# Reading an Antibody Interface on a DUF6894 Protein

An aspartate stands out from one strand of the target, and the antibody meets it with a salt bridge, a hydrogen bond and a nonpolar side chain. The target is a DUF6894 domain-containing protein from Neorhizobium sp. JUb45, and the binder is an antibody Fv. Nothing here comes from measurement; every structure and every effect is predicted.

Target sequence: MPKFYFHLRDGQDLAADPEGAEFESLEAARKEAINSARELLSQRILRGDVVDGQAFELTSEDGTVAVIVRFKDVMRLE

Starting antibody: VH: QVQLQQPGTDLVKPGASVKLSCKASGYTFTGYIMHWVKQRPGQGLEWIGNITAYIDYTNQNEKFKNKATLTVDKSSSTAYMHLSSLTSEDSAVYYCAIRDPMLAYWGQGTTLTVSS VL: DIVMTQSQKFMSTSVGDRVSVTCKASQNVNNYVAWYQQKPGQSPKALIYSATTRLSGVPDRFTGSGSGTDFTLTISDVQSEDLTEYFCEQSNSSPYTFGGGTKLEIK

A model of the two together, with the target as the first chain:
Amino acid sequence: MPKFYFHLRDGQDLAADPEGAEFESLEAARKEAINSARELLSQRILRGDVVDGQAFELTSEDGTVAVIVRFKDVMRLE
Amino acid sequence: QVQLQQPGTDLVKPGASVKLSCKASGYTFTGYIMHWVKQRPGQGLEWIGNITAYIDYTNQNEKFKNKATLTVDKSSSTAYMHLSSLTSEDSAVYYCAIRDPMLAYWGQGTTLTVSS
Amino acid sequence: DIVMTQSQKFMSTSVGDRVSVTCKASQNVNNYVAWYQQKPGQSPKALIYSATTRLSGVPDRFTGSGSGTDFTLTISDVQSEDLTEYFCEQSNSSPYTFGGGTKLEIK
């Protein structure tokens, strides 16, 4: 099972995921990243913090960024 | 007004440990990443690591993996760096810093002197 | 680790001149480069984030340029207070790394 790291990009800052996790696929990892981003975004909204500039950089073991999940893009505004 | 308060100096003996503090005020502490940077005289700047209070990530430069431990106390809005097994190579100024574009701020630094 | 090289440790200039401080990354760092100024006895002060974005309160004579591996901090109309030390930093990848610094001195 491929391993992915959910590194947090916050503006130009990077806070690396020290552990990572194994997923059945990149798409499974992407879905988990969306769920995690929604949770963190809700906390920032409650605090009244700026919600622009945060993203997960889903990074494989070789250091390649496979997918970027921007926090502001995970909202459903229906 | 953003402030990162650090003690100005600390004098310690070789082999001891020290816990350096960085008390934050004037912003939402848990919303930002805290960085620690080492500067020896004439040596430039070395990034030690960062810690995020809101996602519980702690990262350290591999050079400091067994030297420095980063923690936060959310209730007091204080970041800490624990330095162990001190040697003269650890004598330096240690800064805490926030690198957000709207809140770019560095503490004044703590001058640590390791001397017998 | 990504090495940030500031090839000139010292640069001589005069008040009113234009000077450019360079920084070269050992691999692509996109635009995740910051520039800092440090006066003696003081903590670093951020001037530029994201290679080109001037921070609030920074005089417009400071200009950042470049992307990828080659970055430049340009100071137009150099003032006496600008005759101090400048560092670049990359935050593309952990660990963050700084350039070795460039001191601007009066000619």
């Amino acid at each position: 099972m491929p391993k992915f790291y959910f590194h947090l990009r916050d503006g130009q800052d990077l806070a690396a995921d020290p552990e990572g996790a194994e997923f059945e696929s990149l798409e499974a990892a992407r879905k988990e990243a969306i769920n995690s981003a929604r949770e963190l975004l809700s906390q920032r909204i409650l605090r009244g913090d700026v919600v622009d500039g945060q993203a997960f950089e889903l990074t494989s073991e070789d250091g390649t960024v496979a997918v970027i999940v921007r926090f502001k893009d995970v909202m459903r505004l229906e | 007004q953003v402030q990162l308060q650090q003690p100005g100096t600390d004098l310690v003996k070789p082999g001891a440990s020290v816990k350096l503090s960085c008390k934050a005020s004037g912003y939402t502490f848990t919303g930002y990443i805290m960085h620690w940077v080492k500067q020896r005289p004439g040596q430039g700047l070395e990034w030690i690591g960062n810690i995020t209070a809101y996602i519980d990530y702690t990262n350290q430069n591999e050079k400091f993996k067994n030297k420095a431990t980063l923690t936060v106390d959310k209730s007091s809005s204080t970041a800490y760096m624990h330095l162990s097994s001190l040697t003269s190579e650890d004598s330096a100024v240690y800064y805490c810093a926030i690198r957000d574009p709207m809140l770019a701020y560095w503490g004044q630094g703590t001058t640590l002197t390791v001397s017998s | 680790d990504i090495v940030m090289t500031q090839s000139q440790k010292f640069m001589s200039t005069s008040v009113g001149d234009r000077v450019s401080v360079t920084c070269k990354a050992s691999q692509n760092v996109n635009n995740y480069v910051a520039w800092y100024q440090q006066k003696p006895g003081q903590s670093p002060k951020a001037l530029i984030y994201s290679a080109t974005t001037r921070l609030s309160g920074v005089p417009d004579r400071f200009t950042g340029s470049g992307s990828g591996t080659d970055f430049t901090l340009t100071i137009s109309d150099v003032q006496s207070e600008d005759l101090t030390e400048y560092f670049c930093e990359q935050s593309n990848s952990s660990p963050y790394t700084f350039g070795g610094g460039t001191k601007l001195e009066i000619k």

Residues are numbered sequentially along each chain, without an antibody numbering scheme. Our aspartate is target Asp13, and its partners include heavy-chain Arg99, His35 and Ile33. The light chain lies against target Arg9, Gln12 and Leu14, while the heavy chain also reaches the target's helical residues Leu40 and Arg44. Each variant is made from the best design so far, which we call the template, and is compared with it.

## The heavy chain beside the central strand

Could you say whether heavy-chain Asn50Ile is a favourable change? No, it is predicted to be strongly unfavourable. In the template, this CDR-H2 asparagine hydrogen-bonds to the backbone of target Leu14. With isoleucine, the antibody cannot be placed reliably on the target, so we have no new contacts to read. A plausible inference is that the strand's backbone needs a polar partner, which isoleucine cannot be.

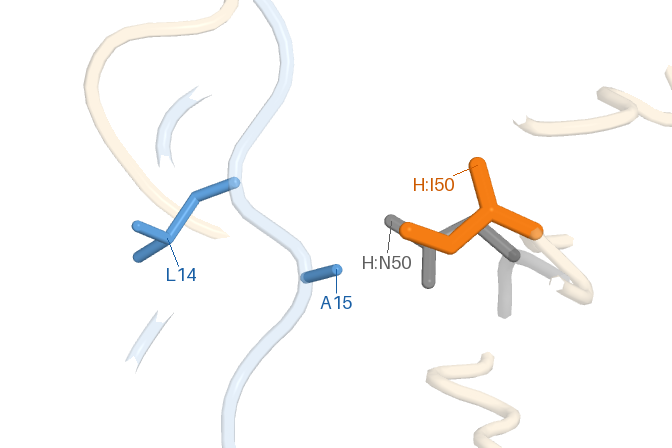
Heavy-chain Asn50Ile beside target Leu14 and Ala15, with the old side chain in gray, the new one in orange and target residues in blue. The close-ups each come from a single predicted structure, whose polar contacts are dashed; a bond that most other predictions lack is treated as absent in the text.

Plainly put, does heavy-chain Ile33Pro help or harm? It harms predicted binding severely. Ile33, in CDR-H1, rests against target Asp13, whereas the proline variant gives no trustworthy model of the complex. Proline offers less reach and restricts the backbone, so it may both remove the contact and distort the loop.

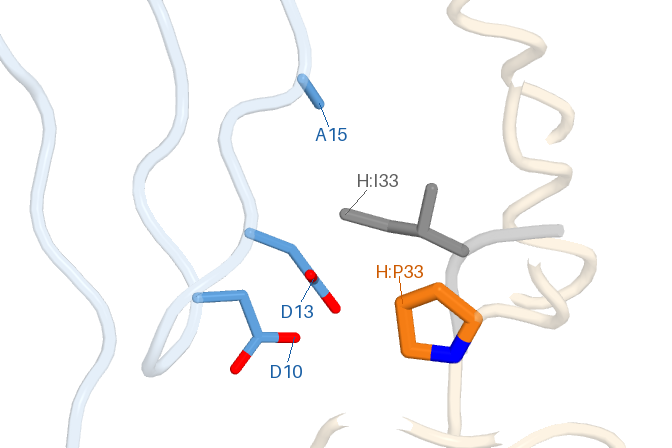
Heavy-chain Ile33Pro, with target Asp10, Asp13 and Ala15.

## CDR-L3 along target Leu14

What happens to affinity when we introduce light-chain Ser94Met? Predicted affinity holds about steady, and the template stays. Serine only grazes target Leu14 and Ala16, while methionine lies against both and against Ala15. Elsewhere, heavy-chain Thr28 gains a hydrogen bond to target Asp49, and heavy-chain His35 packs against target Asp13. Notice that all this added contact brings no clear benefit.

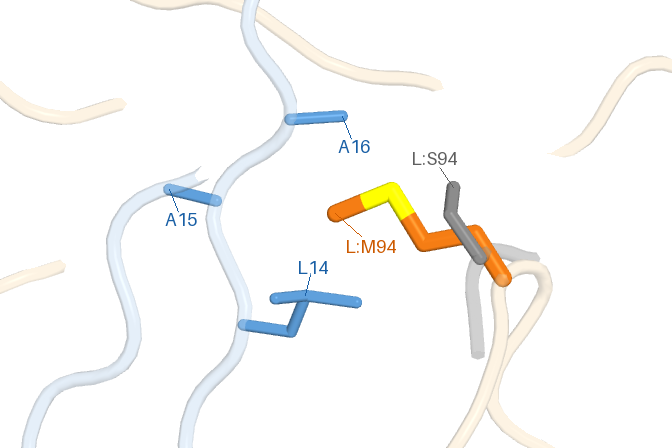
Light-chain Ser94Met, with target Leu14, Ala15 and Ala16.

Is the light-chain Ser94Asn variant predicted to be the better binder? Yes, it is, and it becomes the template. Asparagine brushes target Leu14 and Ala16 as lightly as serine does, so the contacts do not explain the gain. An effect on the loop's own shape is possible, but that is a guess.

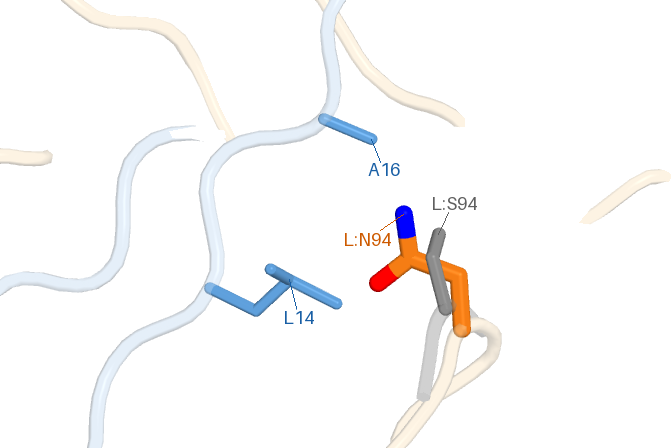
Light-chain Ser94Asn, with target Leu14 and Ala16.

Would you call light-chain Tyr96His a favourable change? No, the prediction is very unfavourable. The tyrosine hydrogen-bonds to the backbone of target Leu14, whereas histidine hardly reaches Leu14 or Asp13. Heavy-chain His35 gains packing against target Asp13, without rescuing the variant. Histidine can form hydrogen bonds, but it is probably too short to stand in for the tyrosine hydroxyl.

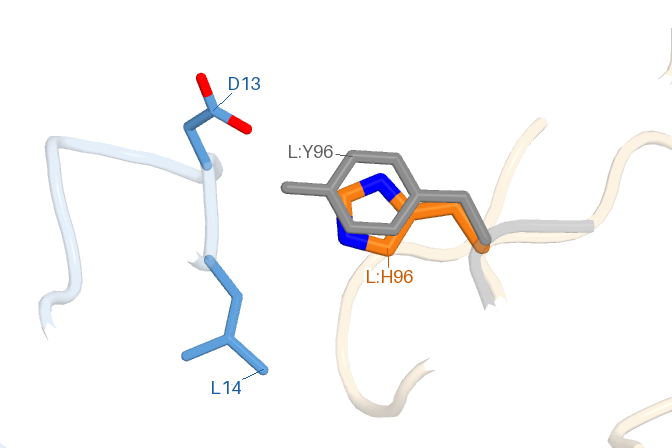
Light-chain Tyr96His, with target Asp13 and Leu14.

Does light-chain Asn94Trp help binding or harm it? It does great harm in the prediction. Where asparagine makes only glancing contact, tryptophan spreads over target His7, Leu14, Ala15 and Ala16, and hydrogen-bonds to the Leu14 backbone. Those contacts alone would suggest a gain. Perhaps accommodating the rigid ring carries a cost that flexible methionine avoids. We keep Asn94.

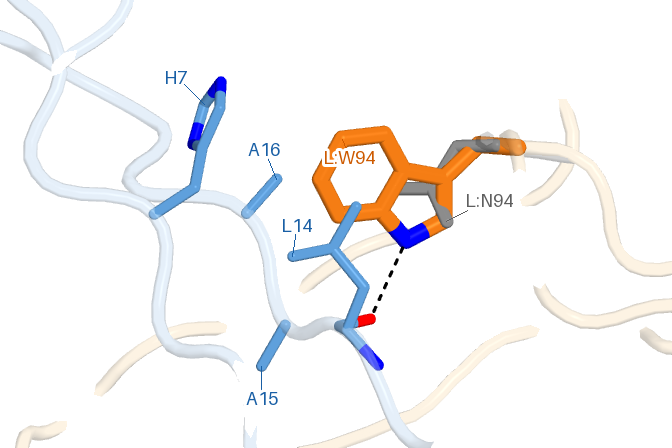
Light-chain Asn94Trp, with target His7, Leu14, Ala15 and Ala16.

## CDR-H1, from the rim to the centre

Where does affinity go with heavy-chain Thr28Ser? Predicted affinity rises, and this edit joins light-chain Asn94 in the template. Threonine leans on target Arg47, while serine instead hydrogen-bonds to Asp49 in the adjoining target loop. Losing the methyl group may let the hydroxyl turn more readily toward the carboxylate. Threonine makes a bond to Asp49 too in the light-chain Ser94Met variant, however, so the bond may not be the whole explanation.

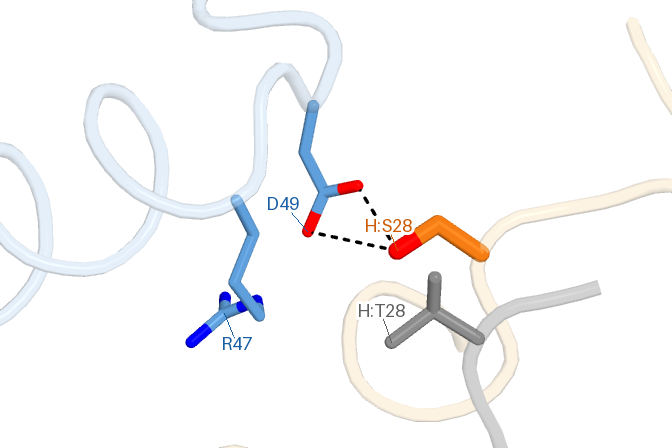
Heavy-chain Thr28Ser, with target Arg47 and Asp49.

Should we expect heavy-chain Ile33Arg to make a better binder? No, it is predicted to be far worse. Isoleucine packs against target Asp13, and a positive charge might seem a natural partner, yet no dependable binding arrangement emerges. Heavy-chain Arg99 already pairs with that aspartate, so another long, charged side chain may simply crowd the site.

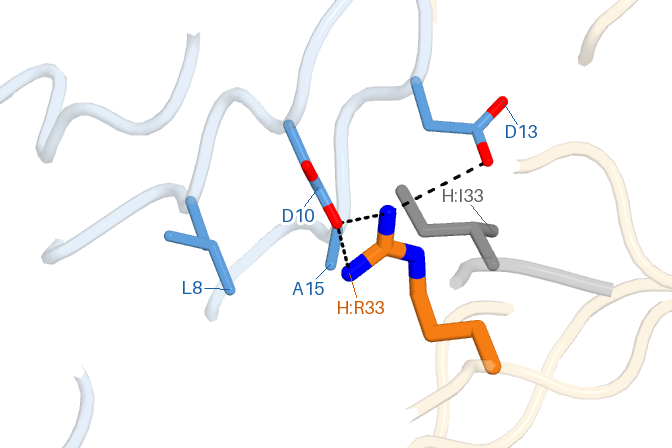
Heavy-chain Ile33Arg, with target Leu8, Asp10, Asp13 and Ala15.

## The light chain from target Arg9 to Leu14

May I ask whether light-chain Tyr96Trp is favourable? No, it is computed to be highly unfavourable. Tyrosine both packs against target Leu14 and bonds to its backbone. Tryptophan gives up these contacts and settles against target Asp13, while light-chain Ser50 gains a hydrogen bond to target Gln12. An aromatic ring is apparently not enough, and the placement of the hydroxyl seems to matter.

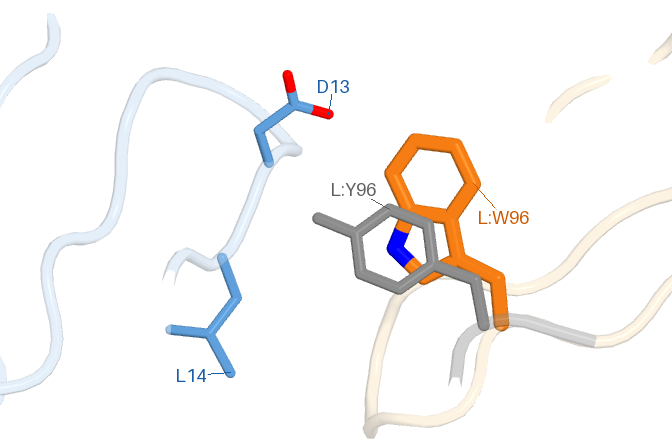
Light-chain Tyr96Trp, with target Asp13 and Leu14.

Is light-chain Tyr96Val a help or a harm? It harms predicted binding. Valine loses both the packing and the hydrogen bond at target Leu14, and keeps no consistent contact with the target. Heavy-chain His35 and Asn59 gain packing against target Asp13 and Ala15, respectively. The loss is smaller than with histidine or tryptophan, a difference the contacts do not clearly explain.

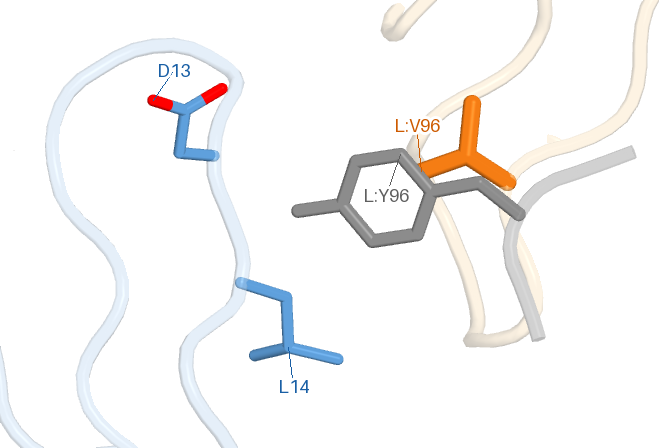
Light-chain Tyr96Val, with target Asp13 and Leu14.

What does light-chain Ser91Arg do to affinity? Predicted affinity falls steeply. This CDR-L3 serine bonds through its backbone to target Arg9 and through its hydroxyl to the backbone of target Gln12. The arginine variant has no reliably modelled complex. It probably needs more room than the site offers, and it would bring a positive charge near target Arg9.

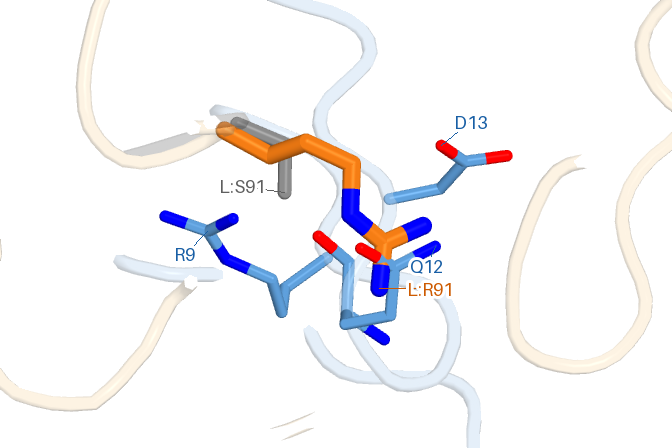
Light-chain Ser91Arg laid onto the template's pose, with target Arg9, Gln12 and Asp13.

Is light-chain Tyr49Asp predicted to bind better than the template? No, it is predicted to bind worse. This framework position touches target Gln12 with either side chain, so the identity of the partner tells us little. A broad ring may support the glutamine better than a short carboxylate, which is also costly to shield from water.

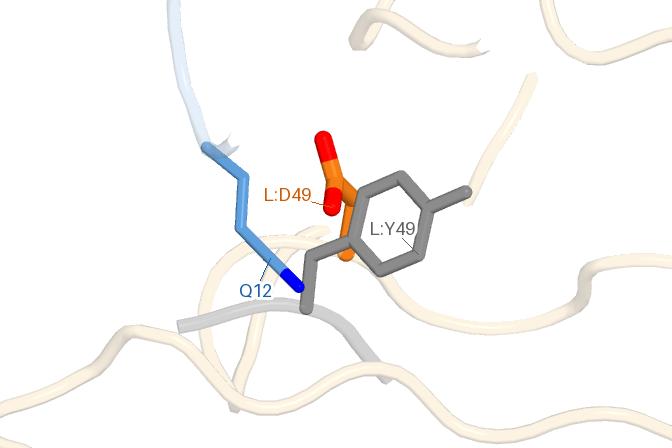
Light-chain Tyr49Asp, with target Gln12.

## CDR-H2 and CDR-L3 across the target's strands

Could you tell me whether heavy-chain Asn59Trp is favourable? No, the prediction is unfavourable. The CDR-H2 asparagine sits against target Ala16 and hydrogen-bonds to its backbone, while tryptophan keeps only the packing. Heavy-chain Ile33 gains contact with target Ala15, but heavy-chain Tyr54 loses its hydrogen bond to target Asp10. Trading well-placed polar bonds for bulk appears to be a poor exchange.

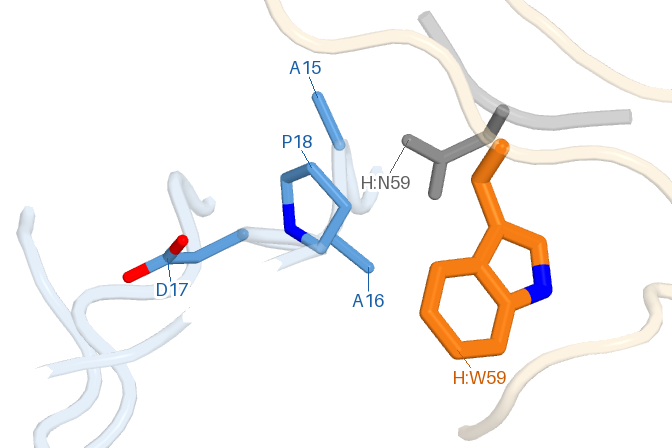
Heavy-chain Asn59Trp, with target Ala15, Ala16, Asp17 and Pro18.

Now that the template carries heavy-chain Ser28, does light-chain Tyr96His help or harm? Once again, it badly harms predicted binding. The hydrogen bond and packing at target Leu14 give way to faint contact with Leu14 and Asp13. New packing by heavy-chain His35 on target Asp13, and by heavy-chain Tyr54 on target Leu40, does not compensate. The repeat strengthens the case that tyrosine's reach matters.

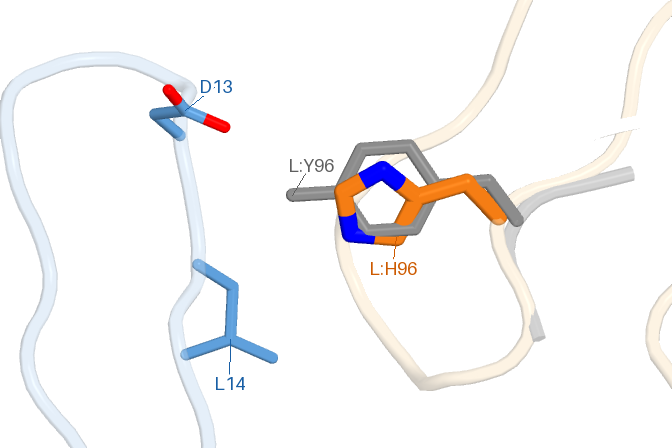
Light-chain Tyr96His, with target Asp13 and Leu14.

How does affinity respond to heavy-chain Ile55Tyr? Modelled affinity drops sharply. In CDR-H2, both side chains lie against the hydrophobic patch formed by target Leu40 and Phe56. As with heavy-chain Asn59Trp, heavy-chain Ile33 gains contact with target Ala15, and heavy-chain Tyr54 loses its bond to target Asp10. The larger ring may keep its own partners only by shifting its neighbour.

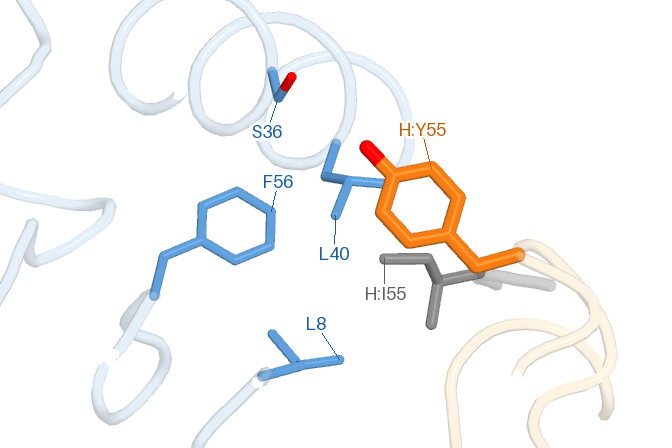
Heavy-chain Ile55Tyr, with target Leu8, Ser36, Leu40 and Phe56.

## Around target Arg47 and Arg9

Is the heavy-chain Thr30Ile variant predicted to be the better binder? Yes, and it becomes the template. At this CDR-H1 position threonine scarcely meets target Arg47, whereas isoleucine packs against it. Remember that arginine has a hydrocarbon stem beneath its charged tip, which may be why a nonpolar neighbour suits it.

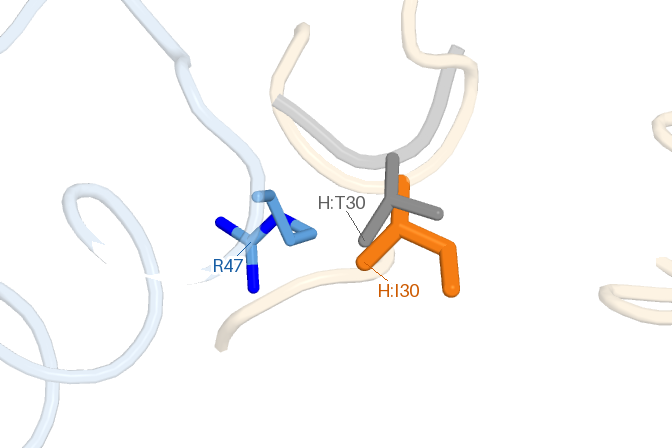
Heavy-chain Thr30Ile, with target Arg47.

Would you say light-chain Ser91Tyr is a favourable change? No, it is predicted to be deeply unfavourable. The template's serine bonds to target Arg9 and the Gln12 backbone, but with tyrosine the antibody's position on the target becomes uncertain. Tyrosine keeps a hydroxyl, though at the far end of a ring. Taken with the arginine result, this suggests that space is tight whatever the charge.

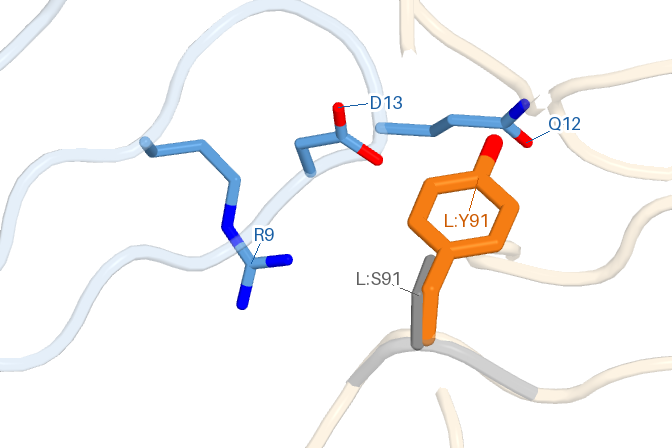
Light-chain Ser91Tyr laid onto the template's pose, with target Arg9, Gln12 and Asp13.

What happens to affinity with heavy-chain Ile30Val? Predicted affinity holds roughly steady, so isoleucine stays. Both side chains rest against target Arg47. Valine is close to threonine in shape yet performs like isoleucine, which suggests that nonpolar character matters more here than length.

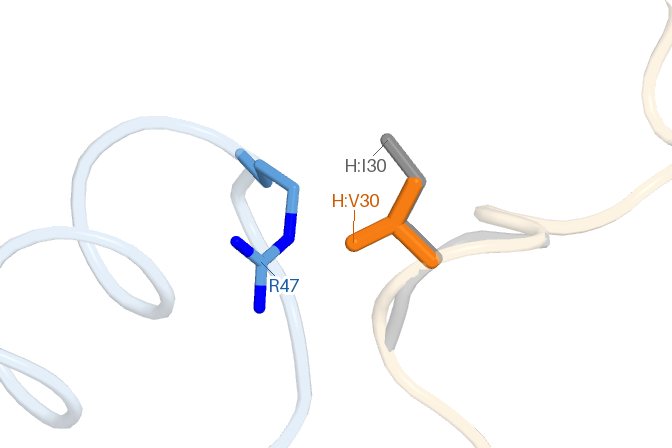
Heavy-chain Ile30Val, with target Arg47.

## The whole interface

The best design carries light-chain Ser94Asn + heavy-chain Thr28Ser + heavy-chain Thr30Ile. It is predicted to bind far better than the starting antibody, and its interface is modelled with confidence.

Best design: VH: QVQLQQPGTDLVKPGASVKLSCKASGYSFIGYIMHWVKQRPGQGLEWIGNITAYIDYTNQNEKFKNKATLTVDKSSSTAYMHLSSLTSEDSAVYYCAIRDPMLAYWGQGTTLTVSS VL: DIVMTQSQKFMSTSVGDRVSVTCKASQNVNNYVAWYQQKPGQSPKALIYSATTRLSGVPDRFTGSGSGTDFTLTISDVQSEDLTEYFCEQSNSNPYTFGGGTKLEIK

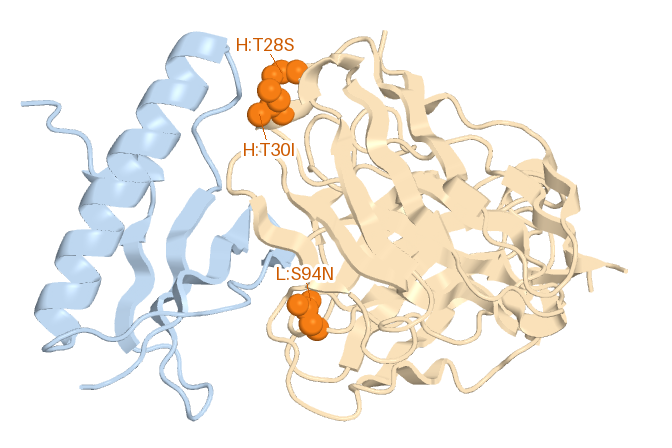
The whole final complex, with the target in pale blue, the antibody in pale orange and the side chains that differ from the start as orange spheres.

So what does this target want from a binder? At the centre, the predictions favour polar side chains of the right length to hydrogen-bond with its backbone: light-chain Ser91 for target Gln12, heavy-chain Asn50 and light-chain Tyr96 for target Leu14, and heavy-chain Asn59 for target Ala16. They also favour keeping the packing of heavy-chain Ile33 on target Asp13, heavy-chain Ile55 on target Leu40 and Phe56, and light-chain Tyr49 on target Gln12. Heavy-chain His35 and Arg99 still engage target Asp13, though no variant tests them.

The predicted gains lie at the rim. They come from a small hydroxyl side chain at heavy-chain 28 near target Asp49, a branched nonpolar one at heavy-chain 30 against target Arg47, and asparagine at light-chain 94, for reasons the contacts leave open.

The predictions argue against giving up the bonds to the target's backbone, against proline or arginine at heavy-chain 33, and against arginine at light-chain 91. They also disfavour the large rings tried at light-chain 91 and 94 and at heavy-chain 55 and 59, even where such a ring touches more of the target.